Engineer: The target is a DUF1433 domain-containing protein from Paeniclostridium, possibly just one domain of it: MDNKKIEEQKTIEQFKPSMEIYLKTYYNNIDTVTVDNVERVPTGSICLNGYVNGDKKLKIHSFIDYIEKDGQLTPVINIVNVDIKLNDWRKEEYEYGSPYSAYELLEQQQAKEKKEK

The starting minibinder is: DLAKKIQELVDELNELLEKYKDDLEALKKIYSKAMEPLDILADKMSAEDKIKLKNVIDMIYILIKEN

Predicted structure:
Amino acid sequence: MDNKKIEEQKTIEQFKPSMEIYLKTYYNNIDTVTVDNVERVPTGSICLNGYVNGDKKLKIHSFIDYIEKDGQLTPVINIVNVDIKLNDWRKEEYEYGSPYSAYELLEQQQAKEKKEK
Amino acid sequence: DLAKKIQELVDELNELLEKYKDDLEALKKIYSKAMEPLDILADKMSAEDKIKLKNVIDMIYILIKEN
Repeated sequence: MDNKKIEEQKTIEQFKPSMEIYLKTYYNNIDTVTVDNVERVPTGSICLNGYVNGDKKLKIHSFIDYIEKDGQLTPVINIVNVDIKLNDWRKEEYEYGSPYSAYELLEQQQAKEKKEK
Repeated sequence: DLAKKIQELVDELNELLEKYKDDLEALKKIYSKAMEPLDILADKMSAEDKIKLKNVIDMIYILIKEN
């Protein structure tokens, strides 16, 4: 396995959990989330590409953003861009917006799990 | 003022992206038009505004590749 593939897989493992919780929080009918690959686009941004429910036509894309945390820039996922076919799956209570970003949802889940342990 | 103009541009690009998502030639024109402000205004935009503009431009690029 070459170094490029190893780093790609590390990036996928790092960010897939936040992408998954985002999708399951805001959309109905999300069973599985697959992240296929990571690519750099012409602006320099890093994009995670994938699909849901084993259907490669139900595409998703996330770009890595950066936030300042404790004086350091921390890479995060804010949103998951979904194929237009998934717009009908948007949960009714979230029709007009997503109150929390993907990384915030993951932090909330992790904090809850610590309290329960 | 610049922040407001960038937000208006981002909103316009999102609307154009939705309207023309299946029109490859339209997407290419929109992409080329959107890249100009990113290049010209890079030194004047806040980091937040640059991220907003880059995110929509990057999604247009992805849609071009998928067509």

Analyst: Every structure and effect on binding discussed here comes from computed models of the complex, with nothing measured.

Engineer: What happens with p.Met35Trp in the binder's second helix and p.Tyr61Leu in its third?

Analyst: The design ranks worse, so the starting sequence remains the current lead. Met35 rested against target Thr43, and Tyr61 covered target Val41 and Pro42. The variant cannot be placed reliably. Added bulk at 35 or loss of the ring at 61 could be responsible.

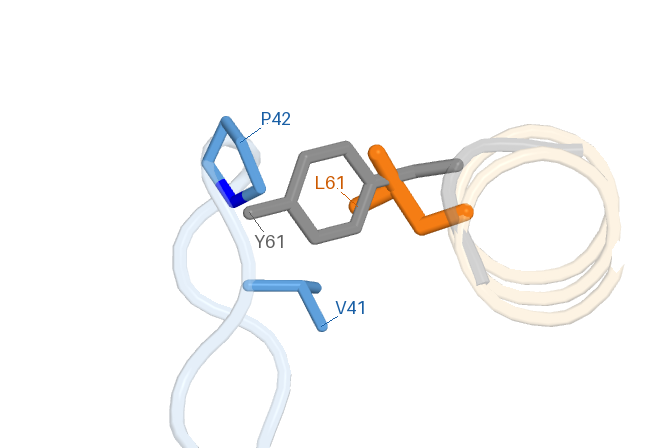
The p.Tyr61Leu change, overlaid on the earlier pose near target Val41 and Pro42, with the old side chain gray, the new one orange and target residues blue. Only one of the repeated predictions is pictured each time, with dashes for its possible hydrogen bonds; the discussion ignores those that don't recur across predictions.

Engineer: And p.Val10Thr, in the first helix?

Analyst: It is predicted to be neutral and is not kept. Neither residue makes lasting contact with the target, which probably explains why the added hydroxyl matters little.

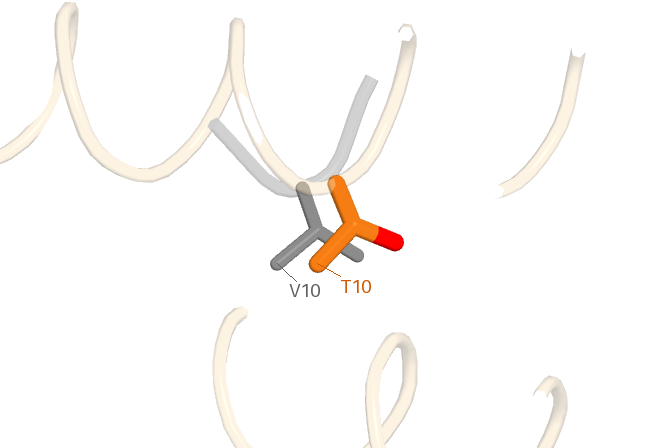
The p.Val10Thr change, with no target residue near enough to draw.

Engineer: How about p.Ala3Ser with p.Ile51Val?

Analyst: The ranking hardly moves, and the current lead stays. Ala3 had no stable target contact, while Ile51, in the third helix, only grazed target Asp65 and Tyr66. There may have been little to lose, but the variant's pose is uncertain.

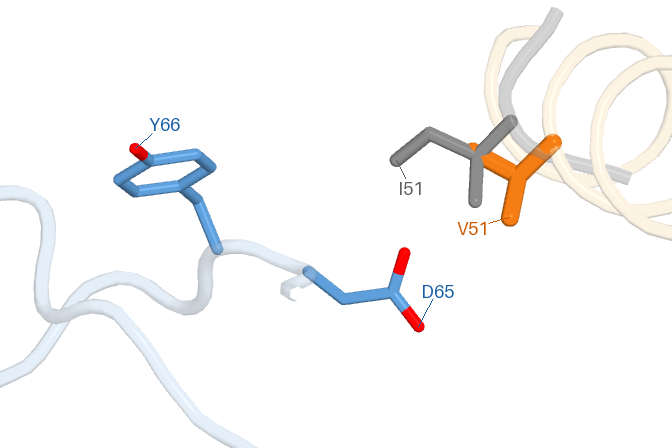
The p.Ile51Val change beside target Asp65 and Tyr66.

Engineer: What about p.Ile51Leu and p.Ile62Leu, both in the third helix?

Analyst: Predicted binding is about the same, so neither is adopted. Leu51 has no lasting target contact. Leu62 still meets target His61 and Phe63, trading Cys47 for Asn81. Contacts elsewhere are both gained and lost, suggesting that these similarly sized hydrophobic residues merely redistribute the packing.

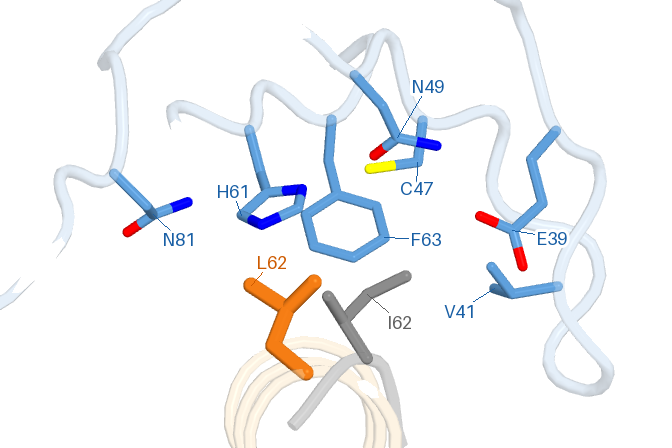
The p.Ile62Leu change among target Cys47, His61, Phe63 and Asn81.

Engineer: Suppose that helix takes p.Asn55Trp, p.Asp58Leu and p.Lys65His.

Analyst: That is inferior by the score and is dropped. Asn55 only brushed the target, but Asp58 hydrogen-bonded to target Thr43 and Ser45, and Lys65 formed a salt bridge with target Glu39. Leucine cannot make those hydrogen bonds, and histidine is mostly uncharged. With no dependable pose, the cause stays open.

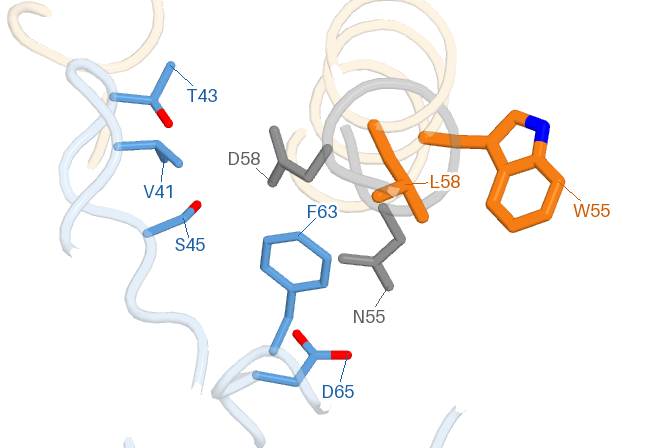
The p.Asp58Leu and p.Asn55Trp changes near target Thr43, Ser45, Phe63 and Asp65.

Engineer: And p.Asp58Ile alone?

Analyst: It is predicted to be deleterious and is not kept. Besides hydrogen bonding, Asp58 lay against target Val41, Thr43 and Phe63. Isoleucine might suit the hydrophobic neighbours, but it offers the hydroxyls of Thr43 and Ser45 no partner. The pose is unresolved, so that explanation is an inference.

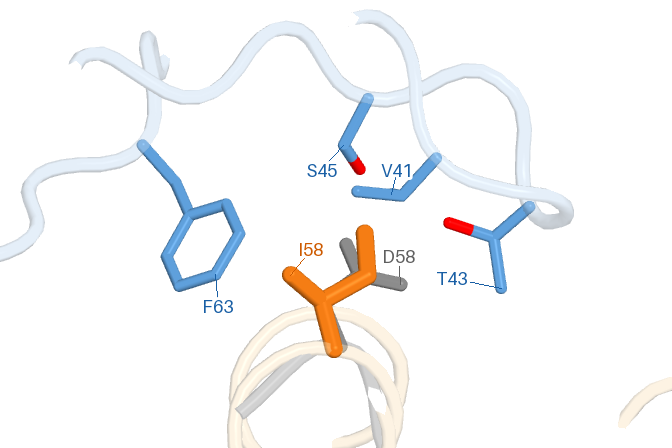
The p.Asp58Ile change, overlaid on the earlier pose by target Val41, Thr43, Ser45 and Phe63.

Engineer: What do p.Glu18Phe, in the first helix, and p.Asp58Asn do?

Analyst: Predicted binding is much stronger, and this becomes the current lead. Phe18 settles against target Ile84, which Glu18 only skimmed. Asn58 keeps the hydrogen bonds to target Thr43 and Ser45 without carrying a charge, plausibly a better match beside Val41 and Phe63. Binder Ile51 also gains target Asp65, and binder Asn55 hydrogen-bonds to target Asn81. Neither change can be credited separately.

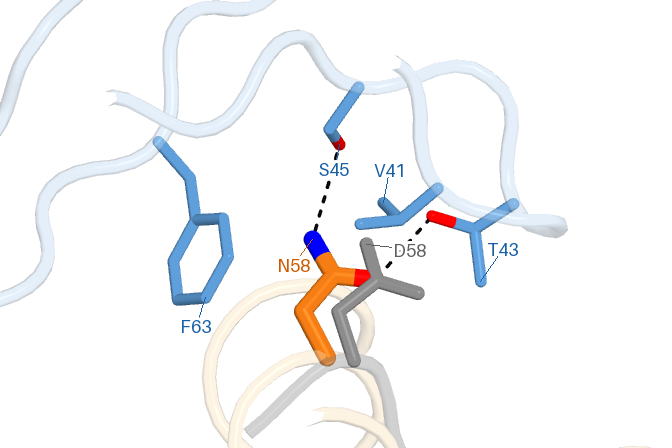
The p.Asp58Asn change among target Val41, Thr43, Ser45 and Phe63.

Engineer: From there, what about p.Lys21Leu, p.Asn58Glu and p.Ile62Met?

Analyst: The design ranks far worse and is set aside. Lys21, in a loop, scarcely reached target Ile84, whereas Asn58 and Ile62 both sat against target Phe63. Glutamate adds length and charge at a hydrogen-bonding site, and methionine is more flexible than isoleucine. Either could hurt, but no reliable pose emerges.

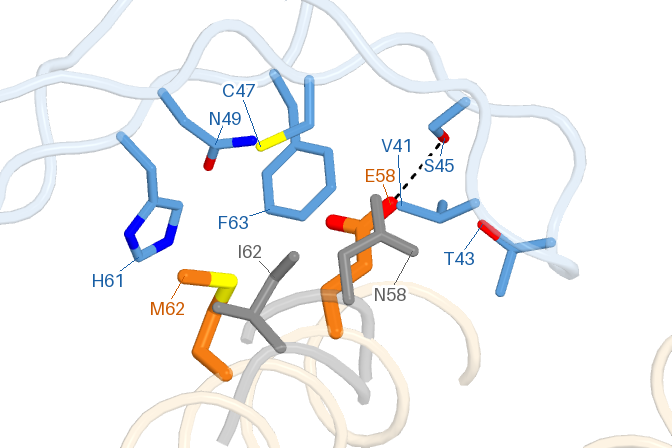
The p.Asn58Glu and p.Ile62Met changes near target Thr43, Ser45, Cys47, His61 and Phe63.

Engineer: How do p.Phe18Glu and p.Met59Asn fare?

Analyst: They are far inferior by the score, so the current lead holds. Phe18 touched target Ile84, and Met59, in the third helix, lay across target His61, Phe63 and Asn81. Both replacements give up hydrophobic surface, a plausible cost, though the variant's placement is uncertain and their effects cannot be separated.

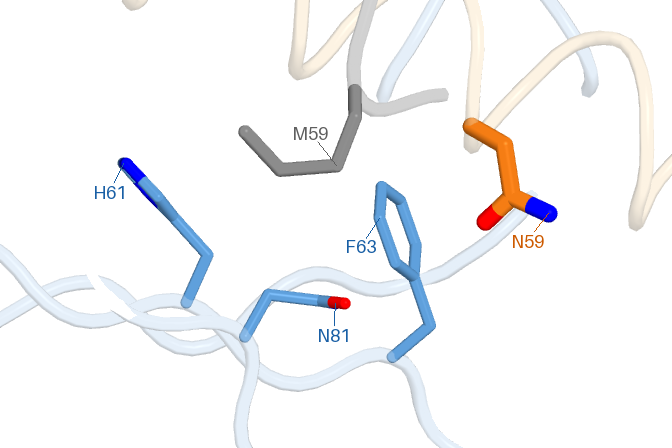
The p.Met59Asn change beside target His61, Phe63 and Asn81.

Engineer: What does p.Asn55Leu do in the third helix?

Analyst: It is predicted to be beneficial and joins the current lead. Asn55 touched target Ile79 and hydrogen-bonded to Asn81; leucine instead rests on target Phe63 and Asn78. Covering that aromatic ring probably outweighs the lost bond, and leucine favors helices. Binder Tyr31 and Met35 also gain target Pro42, and binder Ala47 gains target Ile67. Phe18 loses target Ile84, so that contact seems dispensable.

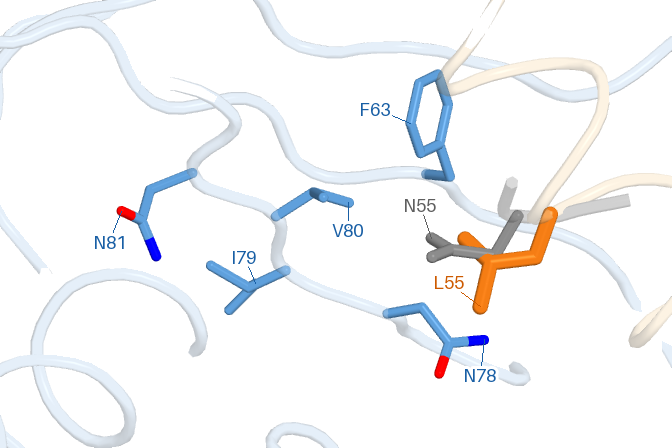
The p.Asn55Leu change among target Phe63, Asn78, Ile79 and Asn81.

Engineer: And p.Ala47Glu, p.Ile51Leu and p.Ile62Val, all along that helix?

Analyst: Predicted binding is weaker, and none is retained. Ala47 sat against target Ile67, while the charged Glu47 merely brushes target Tyr66. Leu51 picks up target Ile67, and Val62 keeps target His61 and Phe63 while adding Val82. Binder Leu55, however, loses target Phe63. The lost hydrophobic contacts may outweigh the new ones.

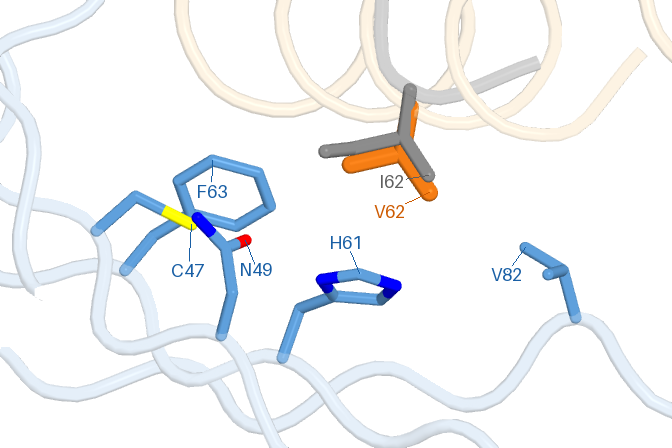
The p.Ile62Val change near target His61, Phe63 and Val82.

Engineer: What about p.Tyr61Arg?

Analyst: It ranks far worse and is discarded. Tyr61 hydrogen-bonded to target Glu39 while lying against that residue, Val41 and Pro42. Arginine could in principle pair with the glutamate, yet no trustworthy pose results. The broad aromatic ring probably suits this patch better than a flexible, charged chain.

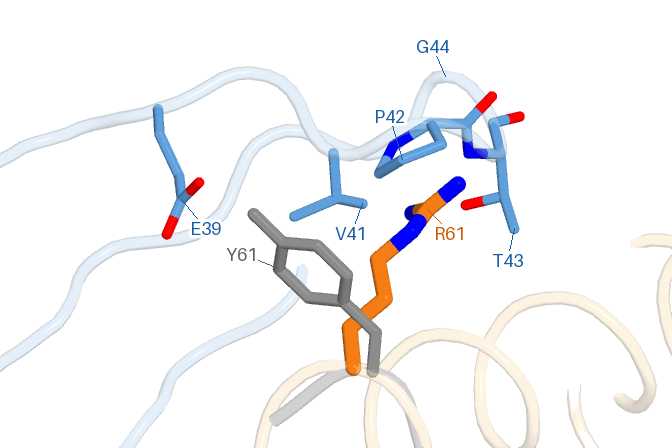
The p.Tyr61Arg change, overlaid on the earlier pose by target Glu39, Val41 and Pro42.

Engineer: Does p.Glu48Gln, in the third helix, matter?

Analyst: It is predicted to be neutral, leaving the current lead as it is. Glu48 had no persistent target contact, and Gln48 reaches target Ile67. Removing the charge and adding this apparently peripheral contact brings no clear benefit.

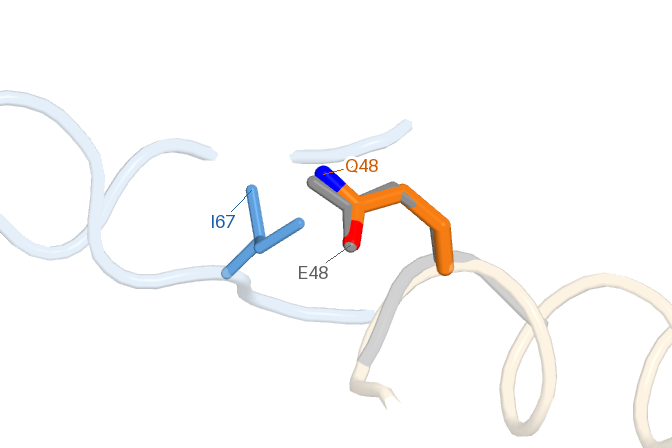
The p.Glu48Gln change next to target Ile67.

Engineer: What about p.Asp1Ser at the amino terminus, with p.Tyr31His and p.Ser32Ala in the second helix?

Analyst: This design is superior by the score and becomes the current lead. His31 meets target Pro42 just as Tyr31 did, and positions 1 and 32 make no stable target contact before or after. The contacts do not explain the gain. Alanine may steady the helix, but no change is isolated.

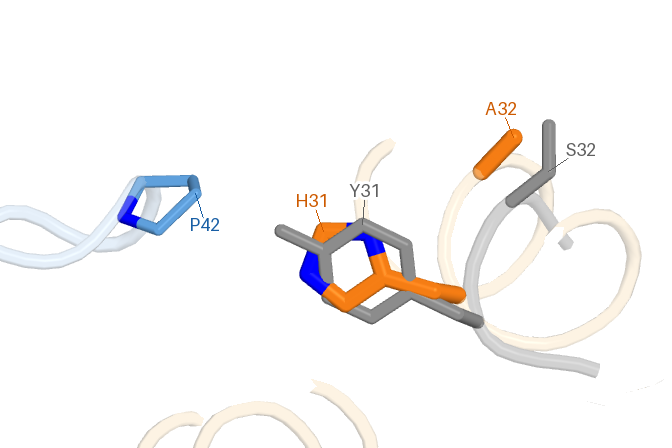
The p.Tyr31His and p.Ser32Ala changes, with target Pro42.

Engineer: How do p.Glu48Arg, p.Leu55Gln and p.Leu63Gln work out in the third helix?

Analyst: Predicted binding is much weaker, so they are not carried forward. Arg48 loses a marginal contact with target Ile67. Gln55 gives up target Phe63 and Asn78, only grazing Asp65, and Gln63 loses target Val82. Binder Lys54 also loses its salt bridge to target Asp65. Polar replacements for the leucines probably loosen the helix's hold on this largely hydrophobic surface.

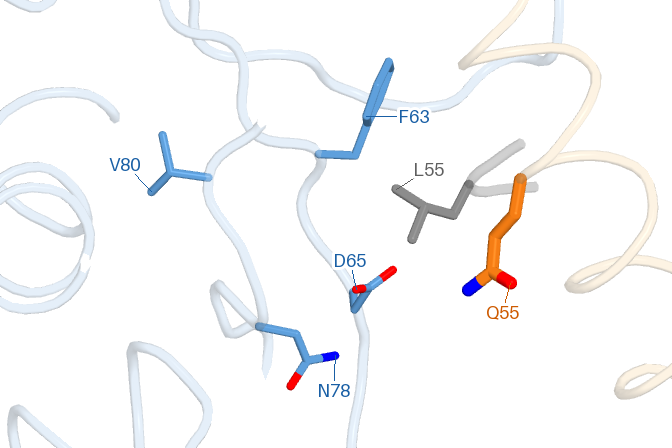
The p.Leu55Gln change near target Phe63, Asp65, Asn78 and Val80.

Engineer: And p.Asn58Lys with p.Glu66Met?

Analyst: The pair is predicted to be strongly deleterious and is dropped. Asn58 hydrogen-bonded to target Thr43 and Ser45; Glu66, at the end of the third helix, lay against target Lys59 and hydrogen-bonded to His61. Lysine may be too long for the first site, and methionine is a poor polar partner at the second. The pose is too uncertain to confirm either.

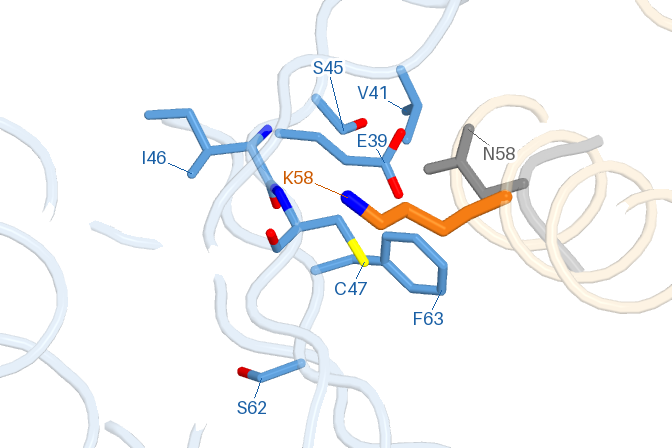
The p.Asn58Lys change, overlaid on the earlier pose near target Val41, Ser45 and Phe63.

Engineer: What happens with p.Lys54Tyr, in the same helix?

Analyst: It ranks worse, so lysine stays. Lys54 rested on target Thr43, hydrogen-bonded to its backbone and formed a salt bridge with target Asp65. Tyrosine preserves only the packing, and contacts with target Ile67 and Val76 slip elsewhere. The charged amine seems to be what suits this site.

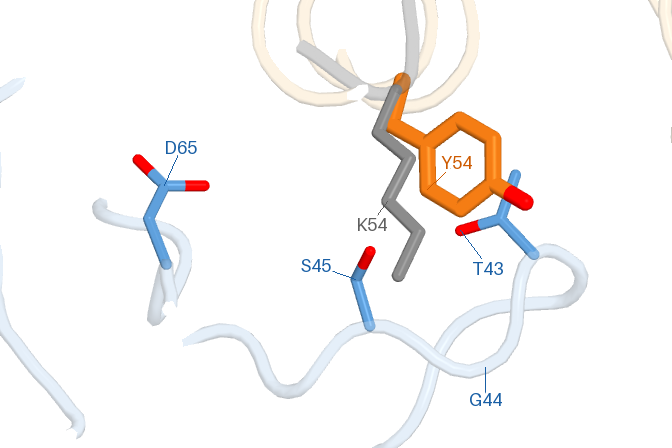
The p.Lys54Tyr change between target Thr43 and Asp65.

Engineer: What about p.Ile51Phe and p.Glu66Gln?

Analyst: By the score they are far inferior, and the current lead stands. Phe51 meets target Asp65 and Val76 as isoleucine did, but Gln66 hardly reaches target Lys59 and His61. Binder Ala47 loses target Ile67, and binder Tyr61 loses target Glu39. The bulkier ring may displace the helix, or the missing charge may weaken the attraction to Lys59.

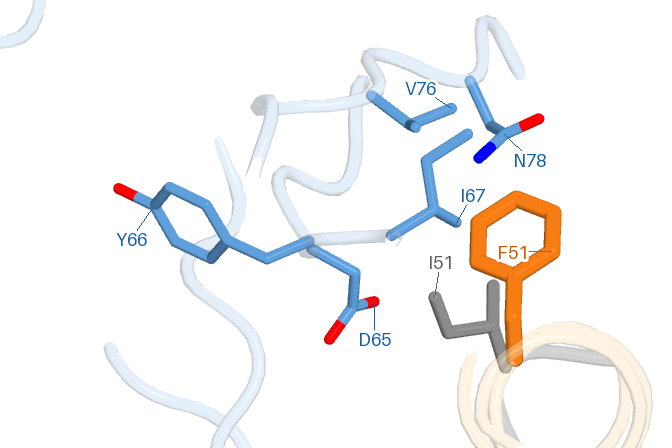
The p.Ile51Phe change among target Asp65, Ile67 and Val76.

Engineer: And p.Ala47Val, p.Leu55Tyr and p.Tyr61Phe?

Analyst: The design ranks far worse and is not kept. Val47 retains target Ile67, but Tyr55 leaves target Phe63 and Asn78 for Val80. Phe61 still covers target Val41 and Pro42, yet has no hydroxyl to bond with Glu39. Binder Ile62 and Leu63 also lose target Val82. Extra bulk at 55 and the lost bond are both plausible causes.

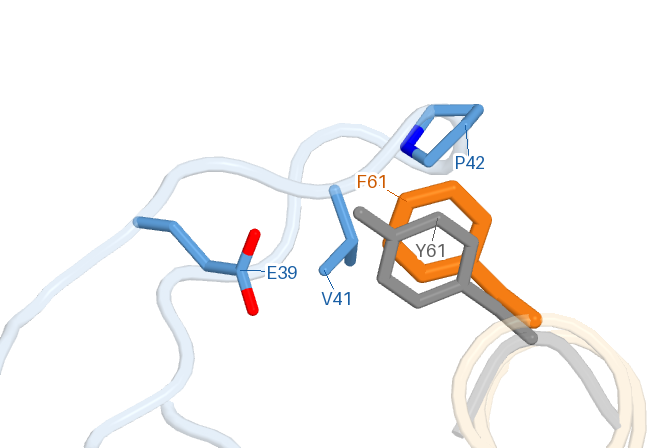
The p.Tyr61Phe change beside target Glu39, Val41 and Pro42.

Engineer: Which design is best overall?

Analyst: The one combining p.Glu18Phe and p.Asp58Asn, then p.Asn55Leu, then p.Asp1Ser, p.Tyr31His and p.Ser32Ala. It ranks far better than the start, and its interface is predicted with confidence.

Its sequence is: SLAKKIQELVDELNELLFKYKDDLEALKKIHAKAMEPLDILADKMSAEDKIKLKLVINMIYILIKEN

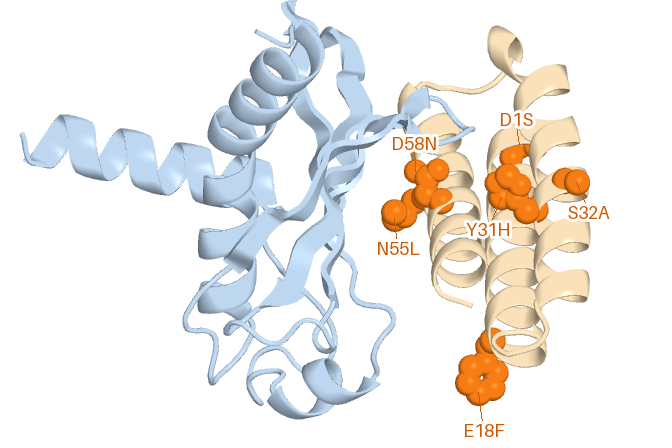
The whole final complex, with the target pale blue, the binder pale orange and side chains that differ from the start as orange spheres.

Engineer: So what does this target want from a binder?

Analyst: The predictions favor a helix lying across the target's strands, with mostly aliphatic side chains doing the packing. Binder Leu55 and Ile62 cover target Phe63, while Ala47, Ile51, Met59 and Leu63 meet target Ile67, Val76, Val80 and Val82, respectively. From the second helix, His31, Met35 and Leu38 cover the target's Pro42–Thr43 loop.

They also favor well-matched polar groups on the binder: a short hydrogen-bonding residue at 58, with asparagine in the best design, for target Thr43 and Ser45; lysine at 54 for the target's Thr43 backbone and Asp65; tyrosine at 61 and lysine at 65 for target Glu39; and glutamate at 66 for target Lys59 and His61.

Single changes argue against isoleucine at 58, arginine at 61 and tyrosine at 54, and for leucine over asparagine at 55. More tentatively, because the changes came in groups, the predictions favor avoiding long charged residues at 58, aromatic bulk at 51 or 55, polar residues at 59 or 63, and loss of the charge at 66.